Mutating a nanobody against a cupin protein

The target is a cupin domain-containing protein from Pelagibacterium sp. YIM 151497.

Target sequence: MALAHVEPGASRNLLHEPQTAKSTALVKTDAFEAINLVVPQGRIIAPHDVEGPITLYCIKGRVALVLEEKEVEMQTGDWLHLEGGITHGLRGVEEARLILTIIYVQG

Starting nanobody: QVQLQESGGGLVQTGGSLRLSCKASGRTSSIKRMAWSRQAPGKQREFVASIVWSNGKTYYSGSVKGRFTVSRDNAKETVYLQMNDLKPEDSAVYYCAAIVESPSGEPYGDEYYWGRGTQVTVSS

Backbone model:
Amino acid sequence: MALAHVEPGASRNLLHEPQTAKSTALVKTDAFEAINLVVPQGRIIAPHDVEGPITLYCIKGRVALVLEEKEVEMQTGDWLHLEGGITHGLRGVEEARLILTIIYVQG
Amino acid sequence: QVQLQESGGGLVQTGGSLRLSCKASGRTSSIKRMAWSRQAPGKQREFVASIVWSNGKTYYSGSVKGRFTVSRDNAKETVYLQMNDLKPEDSAVYYCAAIVESPSGEPYGDEYYWGRGTQVTVSS
């Protein structure tokens, strides 16, 4: 849909928008992308890795971040980052929304 | 558009082994990864293991690492879960999933197709 990306300098209040059924890209540039992740309760995103570092910010709800050796619970307001190559997955503990930012590395 | 059939579950004693199978059919050419999850009564479904279809890279939850092995047979479009040194806490319904690349190409937009599950019961 033509509604996917946020223009540079334009603000968008994601908390005031209705929850959508699926994740959407907020922006994708040559340097990074940002994604509005929707994680329903009980949903599993199987562990994987990406080359560049990522950040995760839980703006609503509760998830478990699944790492190789542990799970880290994130709730509304929690933020973290992972170095590139770190294996991670998610599980919806409660219906949740997160902002995922993926930093592209120099190829 | 992808159908999955798990088999190989059953009753086994603590310390025993089982091998689960999951055969994929339908539009299997778009499968990127295959995964196993499990759900015990009263608990949320949890990730167990996965394998990347193209290169065989595997991922395991900490609770099964070193005891379970996921593998694949491309010619049979089948993924396996070898479960060794089984414990009572491994008792669950085990579900196979096929992870299919989303039409948009976004990794977090991939579609999941689930099987009906196969029961594994580990007795003391």

Residues are numbered sequentially along each chain, not by an antibody scheme. Every structure here is computed, and every verdict on binding is a prediction, never a measurement.

The nanobody starts with both its loops and its framework against the target. From the framework, Q44 hydrogen-bonds to target R91 and the backbone of G92 and V93, R45 lies against target I44, and F47 covers target A46 and P47. R33 in CDR1 hydrogen-bonds to the backbone of those same A46 and P47 residues. In CDR2, K57 forms a salt bridge with target D49, while Y59 hydrogen-bonds to D49 and rests on target P47, H48 and T87. In CDR3, Y112 hydrogen-bonds to the target's A46 backbone. Y108 sits among target I35, L37, I45, H48, L100 and I102, and hydrogen-bonds to H48 and H88.

All mutations are in the nanobody. Each trial is made from the best design so far, called the parent, and compared with it.

1. Problem: What does Y108V in CDR3 do? Solution: It brings a large predicted loss. The tyrosine reaches into a mostly hydrophobic pocket and bonds to target H48 and H88, while the valine variant has no reliable pose. Valine is hydrophobic too, but probably too short for the space, and it has no polar tip.

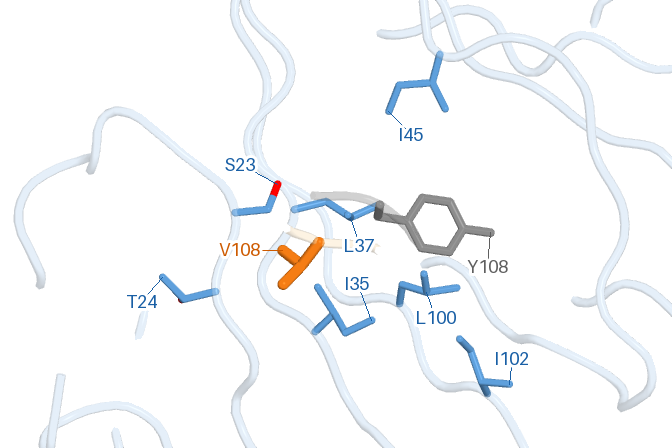
Y108V laid onto the parent's pose near target I35, L37, I45, L100 and I102, with the old side chain gray, the new one orange and target residues blue. The close-ups each come from a single predicted structure, whose polar contacts are dashed; the text follows the consensus of the predictions, so the two can differ.

2. Problem: How do S50P and K57N, both in CDR2, fare together? Solution: The pair ranks far lower. S50 only grazes target P47, K57 pairs with target D49, and the variant cannot be placed with confidence. Asparagine has no charge for a salt bridge, and proline may distort the backbone, so either could be responsible.

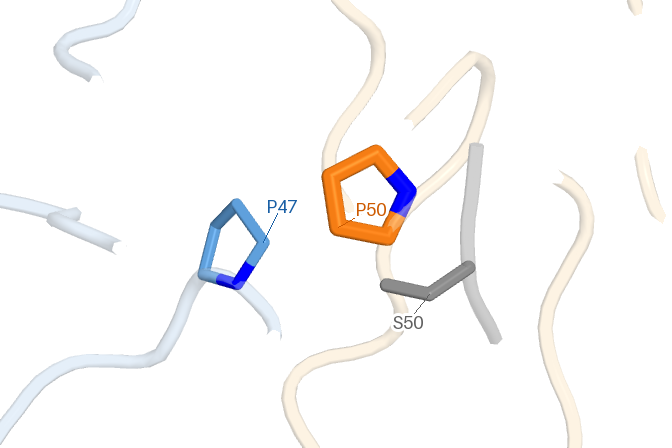
S50P beside target P47.

3. Problem: What follows from Y112L in CDR3? Solution: The variant is expected to be a much weaker binder. Y112 hydrogen-bonds to the backbone of target A46, which a leucine side chain cannot do. No dependable pose emerges, suggesting that this bond, the ring or both help seat the nanobody.

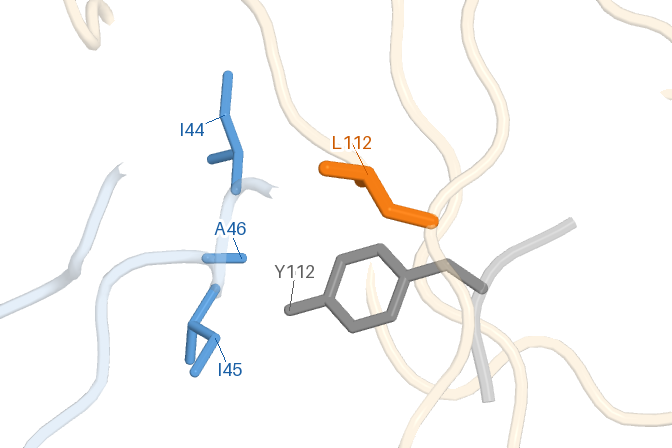
Y112L with target I44, I45 and A46.

4. Problem: What happens when R33H accompanies Y112R? Solution: The predicted loss is large. Both original residues bond to the target's backbone at A46, and R33 also reaches P47. The variant's placement is uncertain. Both replacements can donate hydrogen bonds, so reach and geometry may be what is missing, but their effects cannot be separated.

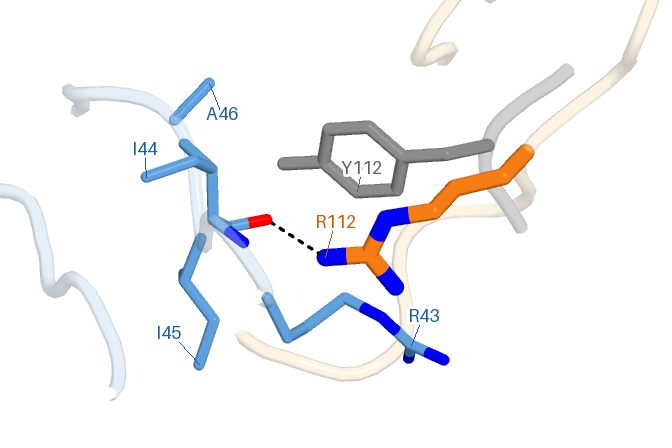
Y112R with target R43, I44, I45 and A46.

5. Problem: How does R33N in CDR1 compare with the parent? Solution: It ranks lower. Arginine lies along target A46 and bonds to the backbone of A46 and P47, whereas asparagine yields no trustworthy pose. A long, positively charged donor suits backbone carbonyls, and the short, neutral amide probably falls short of them.

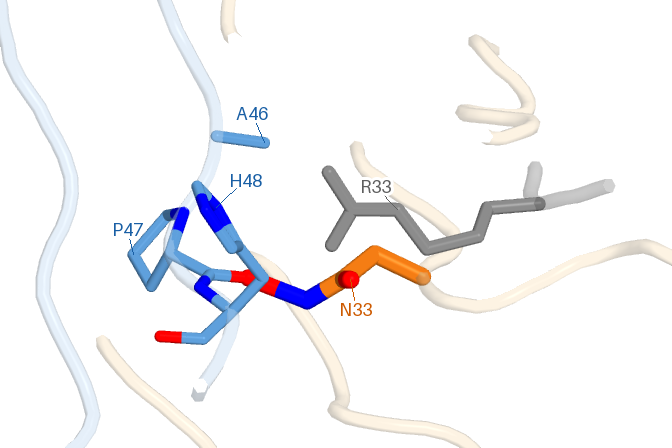
R33N with target A46, P47 and H48.

6. Problem: What is the effect of E106T in CDR3? Solution: It gives a predicted gain and becomes the parent. Glutamate merely brushes target A25, but threonine settles against target I35. A small, uncharged side chain with a methyl group plausibly suits that hydrophobic surface, and removing a negative charge near target E33 may also help.

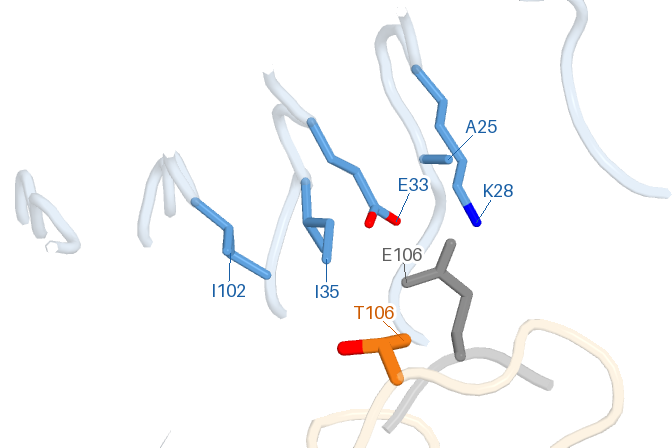
E106T with target A25, K28, E33, I35 and I102.

7. Problem: With T106 in place, what does Y108V do? Solution: It again ranks far lower. In this parent, the tyrosine contacts target L37, H48, L100 and I102 and bonds to H48 and H88. Valine leaves the pose unresolved, so the threonine nearby does not appear to make up for losing the tyrosine.

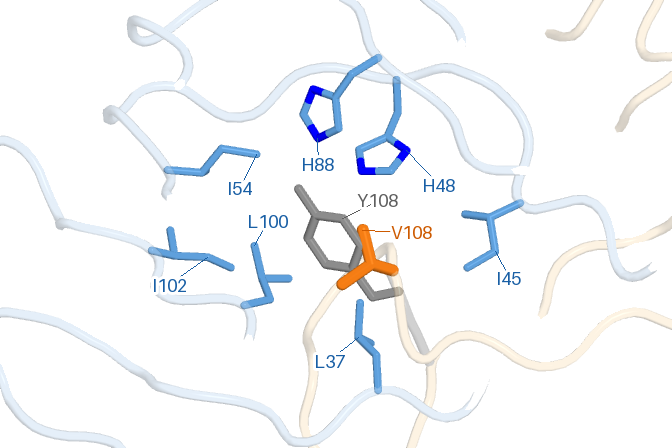
Y108V with target L37, I45, H48, H88, L100 and I102.

8. Problem: What comes of T106N with E111I, both in CDR3? Solution: This variant is expected to be a stronger binder, and both mutations are carried forward. Position 106 trades packing on target I35 for a hydrogen bond to target E33, a natural partner for an amide. Position 111 gives up a salt bridge with target K22, and the isoleucine makes no lasting contact. Y108 also gains packing against target H88. Neither mutation can take the credit alone, though the K22 salt bridge appears dispensable.

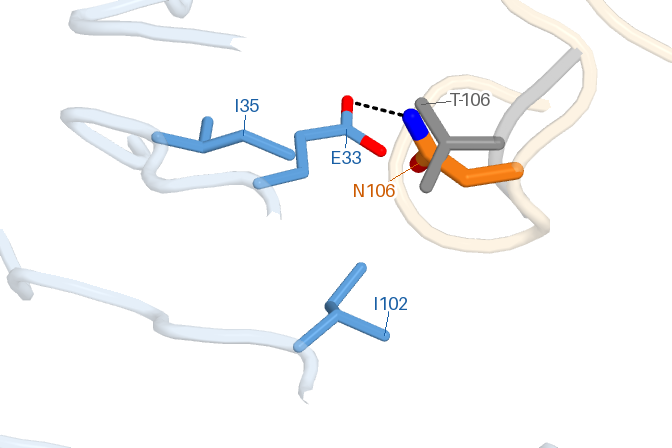
T106N with target E33, I35 and I102.

9. Problem: Where does Y59V combined with N106L rank? Solution: About level with the parent, which is retained. Valine keeps contact with target T87 but loses P47, H48 and the bond to D49. Leucine gives up the bond to target E33 and spreads over S23, T24, A25 and I35. Nanobody P107 shifts from target H48 and V50 to E33 and I35, Y108 loses its bond to target H48, and Q44 gains packing on target R91. The new packing may offset what is lost.

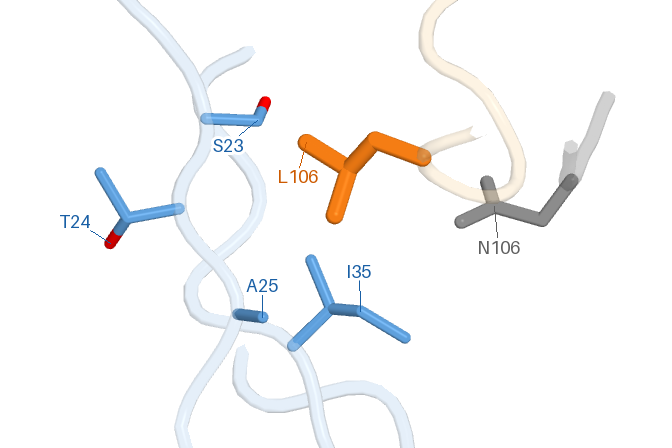
N106L with target S23, T24, A25 and I35, the parent laid onto the variant's pose.

10. Problem: What do N106V and Y108F do together? Solution: They produce a large predicted loss. Valine replaces the bond to target E33 with packing on S23, T24 and I35. Phenylalanine stays in the pocket, touching target L37, I45, H48, H88, L90 and L100, but cannot hydrogen-bond to the histidines. Nanobody P107 moves from target H48 and V50 to I35 and I102. Since a similar change at 106 is tolerated in trial 9, the missing hydroxyl is the likelier cause, although it is not tested alone.

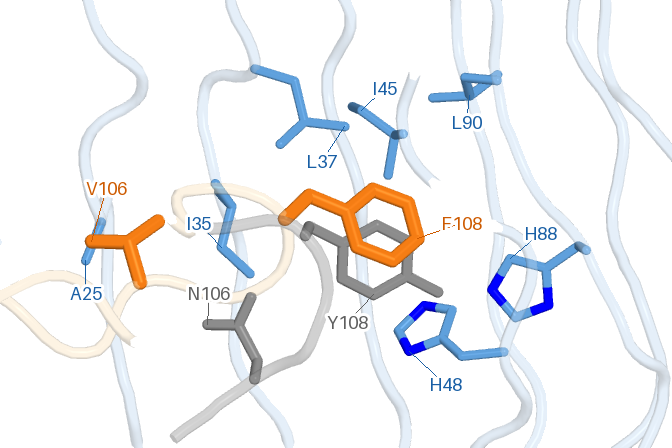
Y108F and N106V with target A25, I35, L37, I45, H48, H88 and L90.

11. Problem: How does S104G with N106Q fare in CDR3? Solution: The prediction is essentially unchanged, and the parent stays. Serine only skims target K28, and glycine makes no steady contact. Glutamine preserves the amide's bond to target E33 and adds packing on E33 and I102. Y108 loses its bond to target H48, as in trial 9, which suggests that this particular bond can be spared.

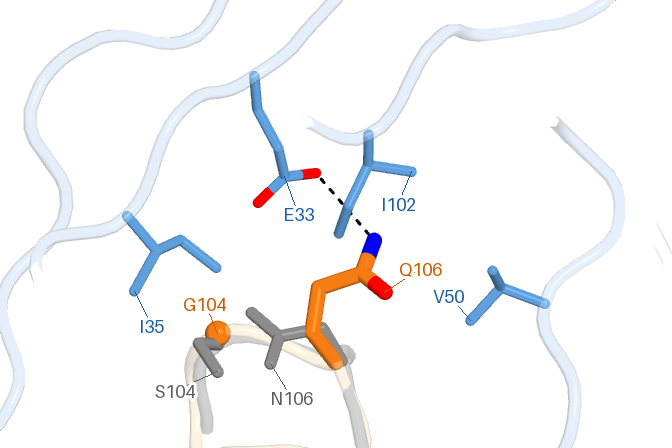
N106Q and S104G with target E33, I35, V50 and I102.

12. Problem: What is the result of Y108I plus Y112F? Solution: A much weaker binder is predicted. In the parent, Y108 fills its pocket, and Y112 both touches target A46 and bonds to its backbone. The variant has no convincing pose. Both hydroxyls and the ring at 108 go at once, so the cost of Y112F itself is unknown.

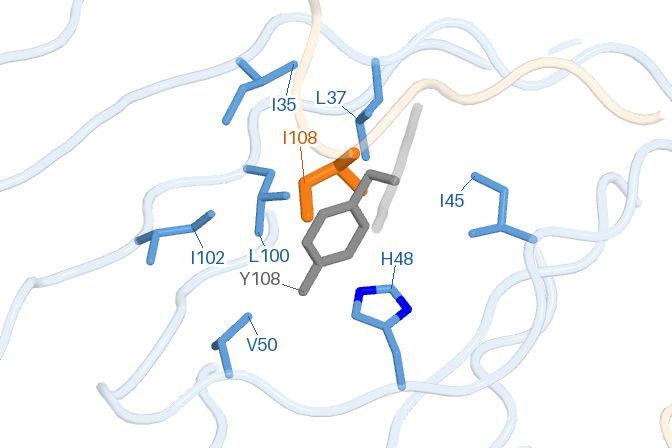
Y108I with target I35, L37, I45, H48, V50, L100 and I102.

13. Problem: What does Y108P do to the ranking? Solution: It ranks far lower. The tyrosine's packing and its bonds to target H48 and H88 give way to an uncertain pose. Proline's small ring closes onto its own backbone, so it probably cannot reach into the pocket, and it may also reshape CDR3 next to nanobody P107.

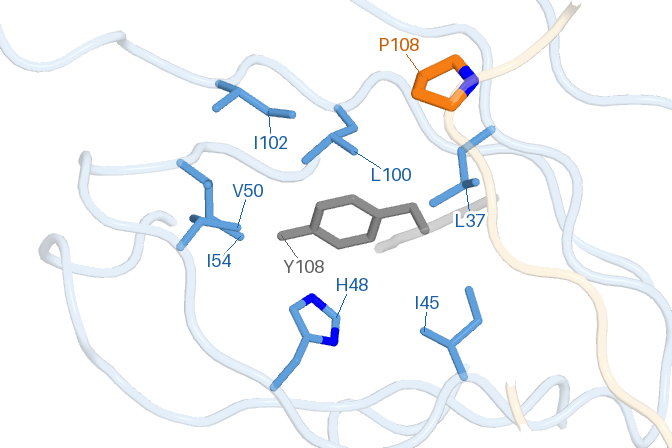
Y108P laid onto the parent's pose near target L37, I45, H48, V50, L100 and I102.

14. Problem: What is predicted for N55S in CDR2? Solution: No real change, and the mutation is not kept. Neither asparagine nor serine holds a contact with the target. Swapping one small polar residue for another away from the interface probably leaves little to gain or lose.

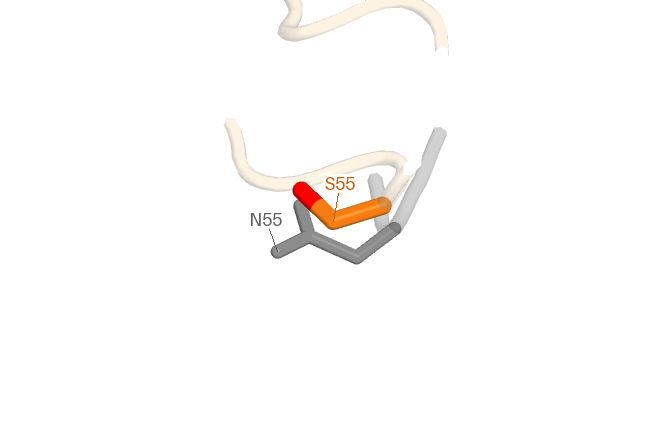
N55S, with no target residue close enough to be drawn.

15. Problem: How do S104T and Y108H perform as a pair? Solution: The predicted loss is large. Threonine grazes target K28 just as serine does. Histidine keeps the bonds to target H48 and H88 and the packing on L37, H48 and L100, but loses packing on H88 and I102. With so little changing at 104, the likelier explanation is that a smaller, more polar ring suits this hydrophobic pocket poorly, even when it makes hydrogen bonds.

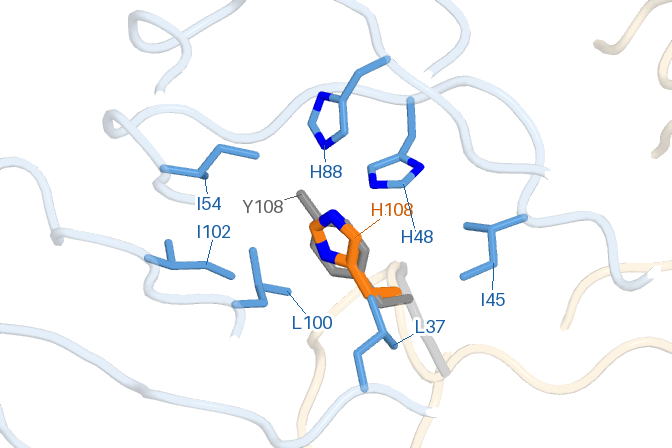
Y108H with target L37, I45, H48, H88, L100 and I102.

16. Problem: What does Y59D in CDR2 do? Solution: It is expected to be a weaker binder. Tyrosine rests on target P47, H48 and T87 and bonds to D49, while aspartate makes only glancing contact with P47 and T87. Valine also loses most of these contacts in trial 9 with no net loss, though N106L may compensate there. Aspartate may carry the added cost of a negative charge near target D49.

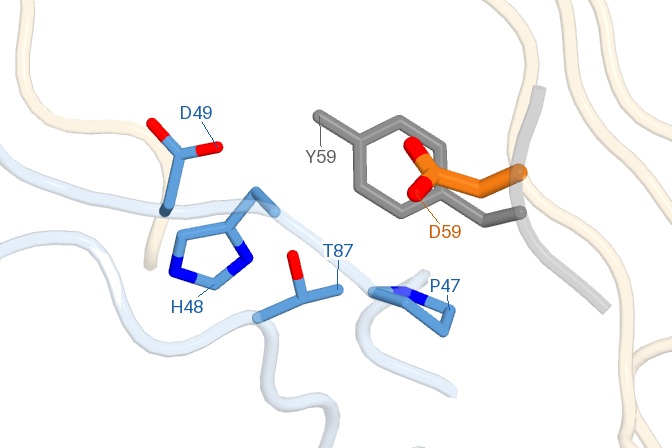
Y59D with target P47, H48, D49 and T87.

17. Problem: What happens with S104D and Y108G? Solution: This variant ranks far lower. Aspartate loses the faint contact with target K28 and forms no salt bridge in its place. Glycine only brushes target S23 and L37, without the tyrosine's packing or bonds, and nanobody P107 comes away from target H48 and V50. The emptied pocket is the probable cause, in line with the other mutations at 108.

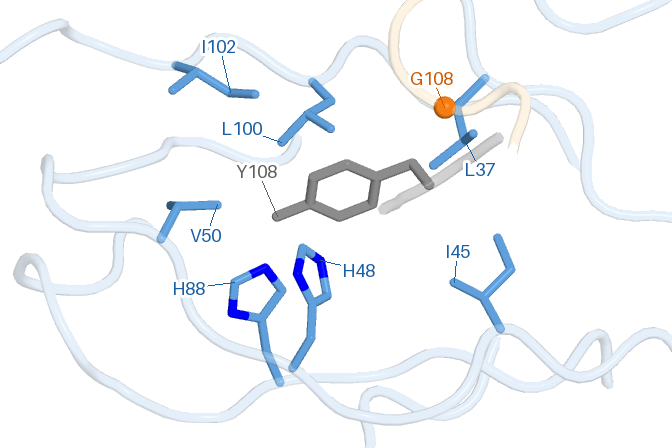
Y108G with target L37, I45, H48, V50, H88, L100 and I102.

18. Problem: What is the effect of V100Y with G109S in CDR3? Solution: Together they give a predicted gain, and both are kept. Position 100 has no steady target contact as either valine or tyrosine. Position 109 goes from none to a light touch on target S23. The contacts do not explain the gain. The pair might steady the loop, but that is conjecture.

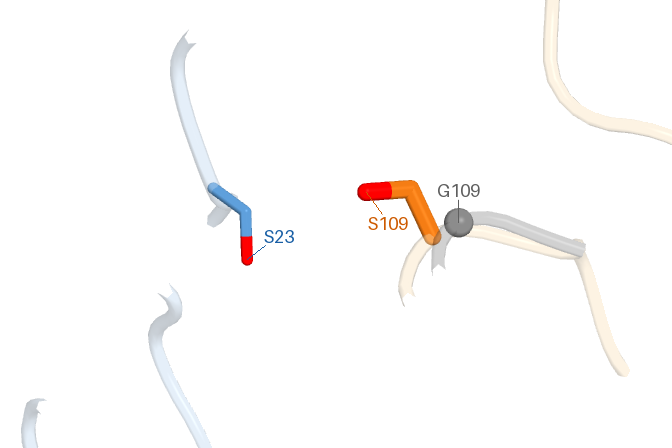
G109S beside target S23.

The design from trial 18 is the best overall: QVQLQESGGGLVQTGGSLRLSCKASGRTSSIKRMAWSRQAPGKQREFVASIVWSNGKTYYSGSVKGRFTVSRDNAKETVYLQMNDLKPEDSAVYYCAAIYESPSGNPYSDIYYWGRGTQVTVSS

It differs from the start by V100Y, E106N, G109S and E111I, all in CDR3. It ranks far higher than the starting design, and its predicted interface is moderately confident. In this model, N106 lies against target I35 without the earlier bond to E33, and Y108 hydrogen-bonds to target H88 but no longer to H48.

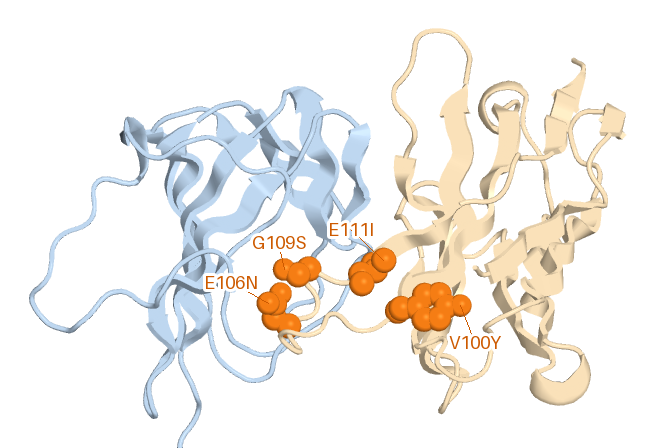
The final complex, with the target pale blue, the nanobody pale orange and the side chains that differ from the start as orange spheres.

Above all, the predictions favor tyrosine at nanobody position 108. The pocket formed by target L37, H48, H88, L100 and I102 appears to want a large aromatic ring with a hydroxyl for H88. Every variant that replaces it ranks far lower, whether the substitute is small, aliphatic or another aromatic residue.

Along the target's loop from A46 to D49, they favor long hydrogen-bond donors that reach the backbone, namely R33 and Y112. Y59 suits P47, T87 and D49, although valine is tolerated alongside N106L. The K57 salt bridge to D49 is sensible to keep, but is never tested alone. Framework Q44, R45 and F47 and CDR3 P107 also contact the target in the final model, and none is varied.

Near target E33 and I35, the predictions favor an uncharged residue at 106, with threonine, asparagine, glutamine and leucine all appearing in designs that match or outrank their parents. Position 55 tolerates serine, and 111 can do without its salt bridge. The changes to avoid are replacing Y108, shortening R33 or Y112, and placing acidic side chains at 59 or 106, near the target's own acids. One such pairing remains, between nanobody E46 and target E71, and whether relieving it would help is untested.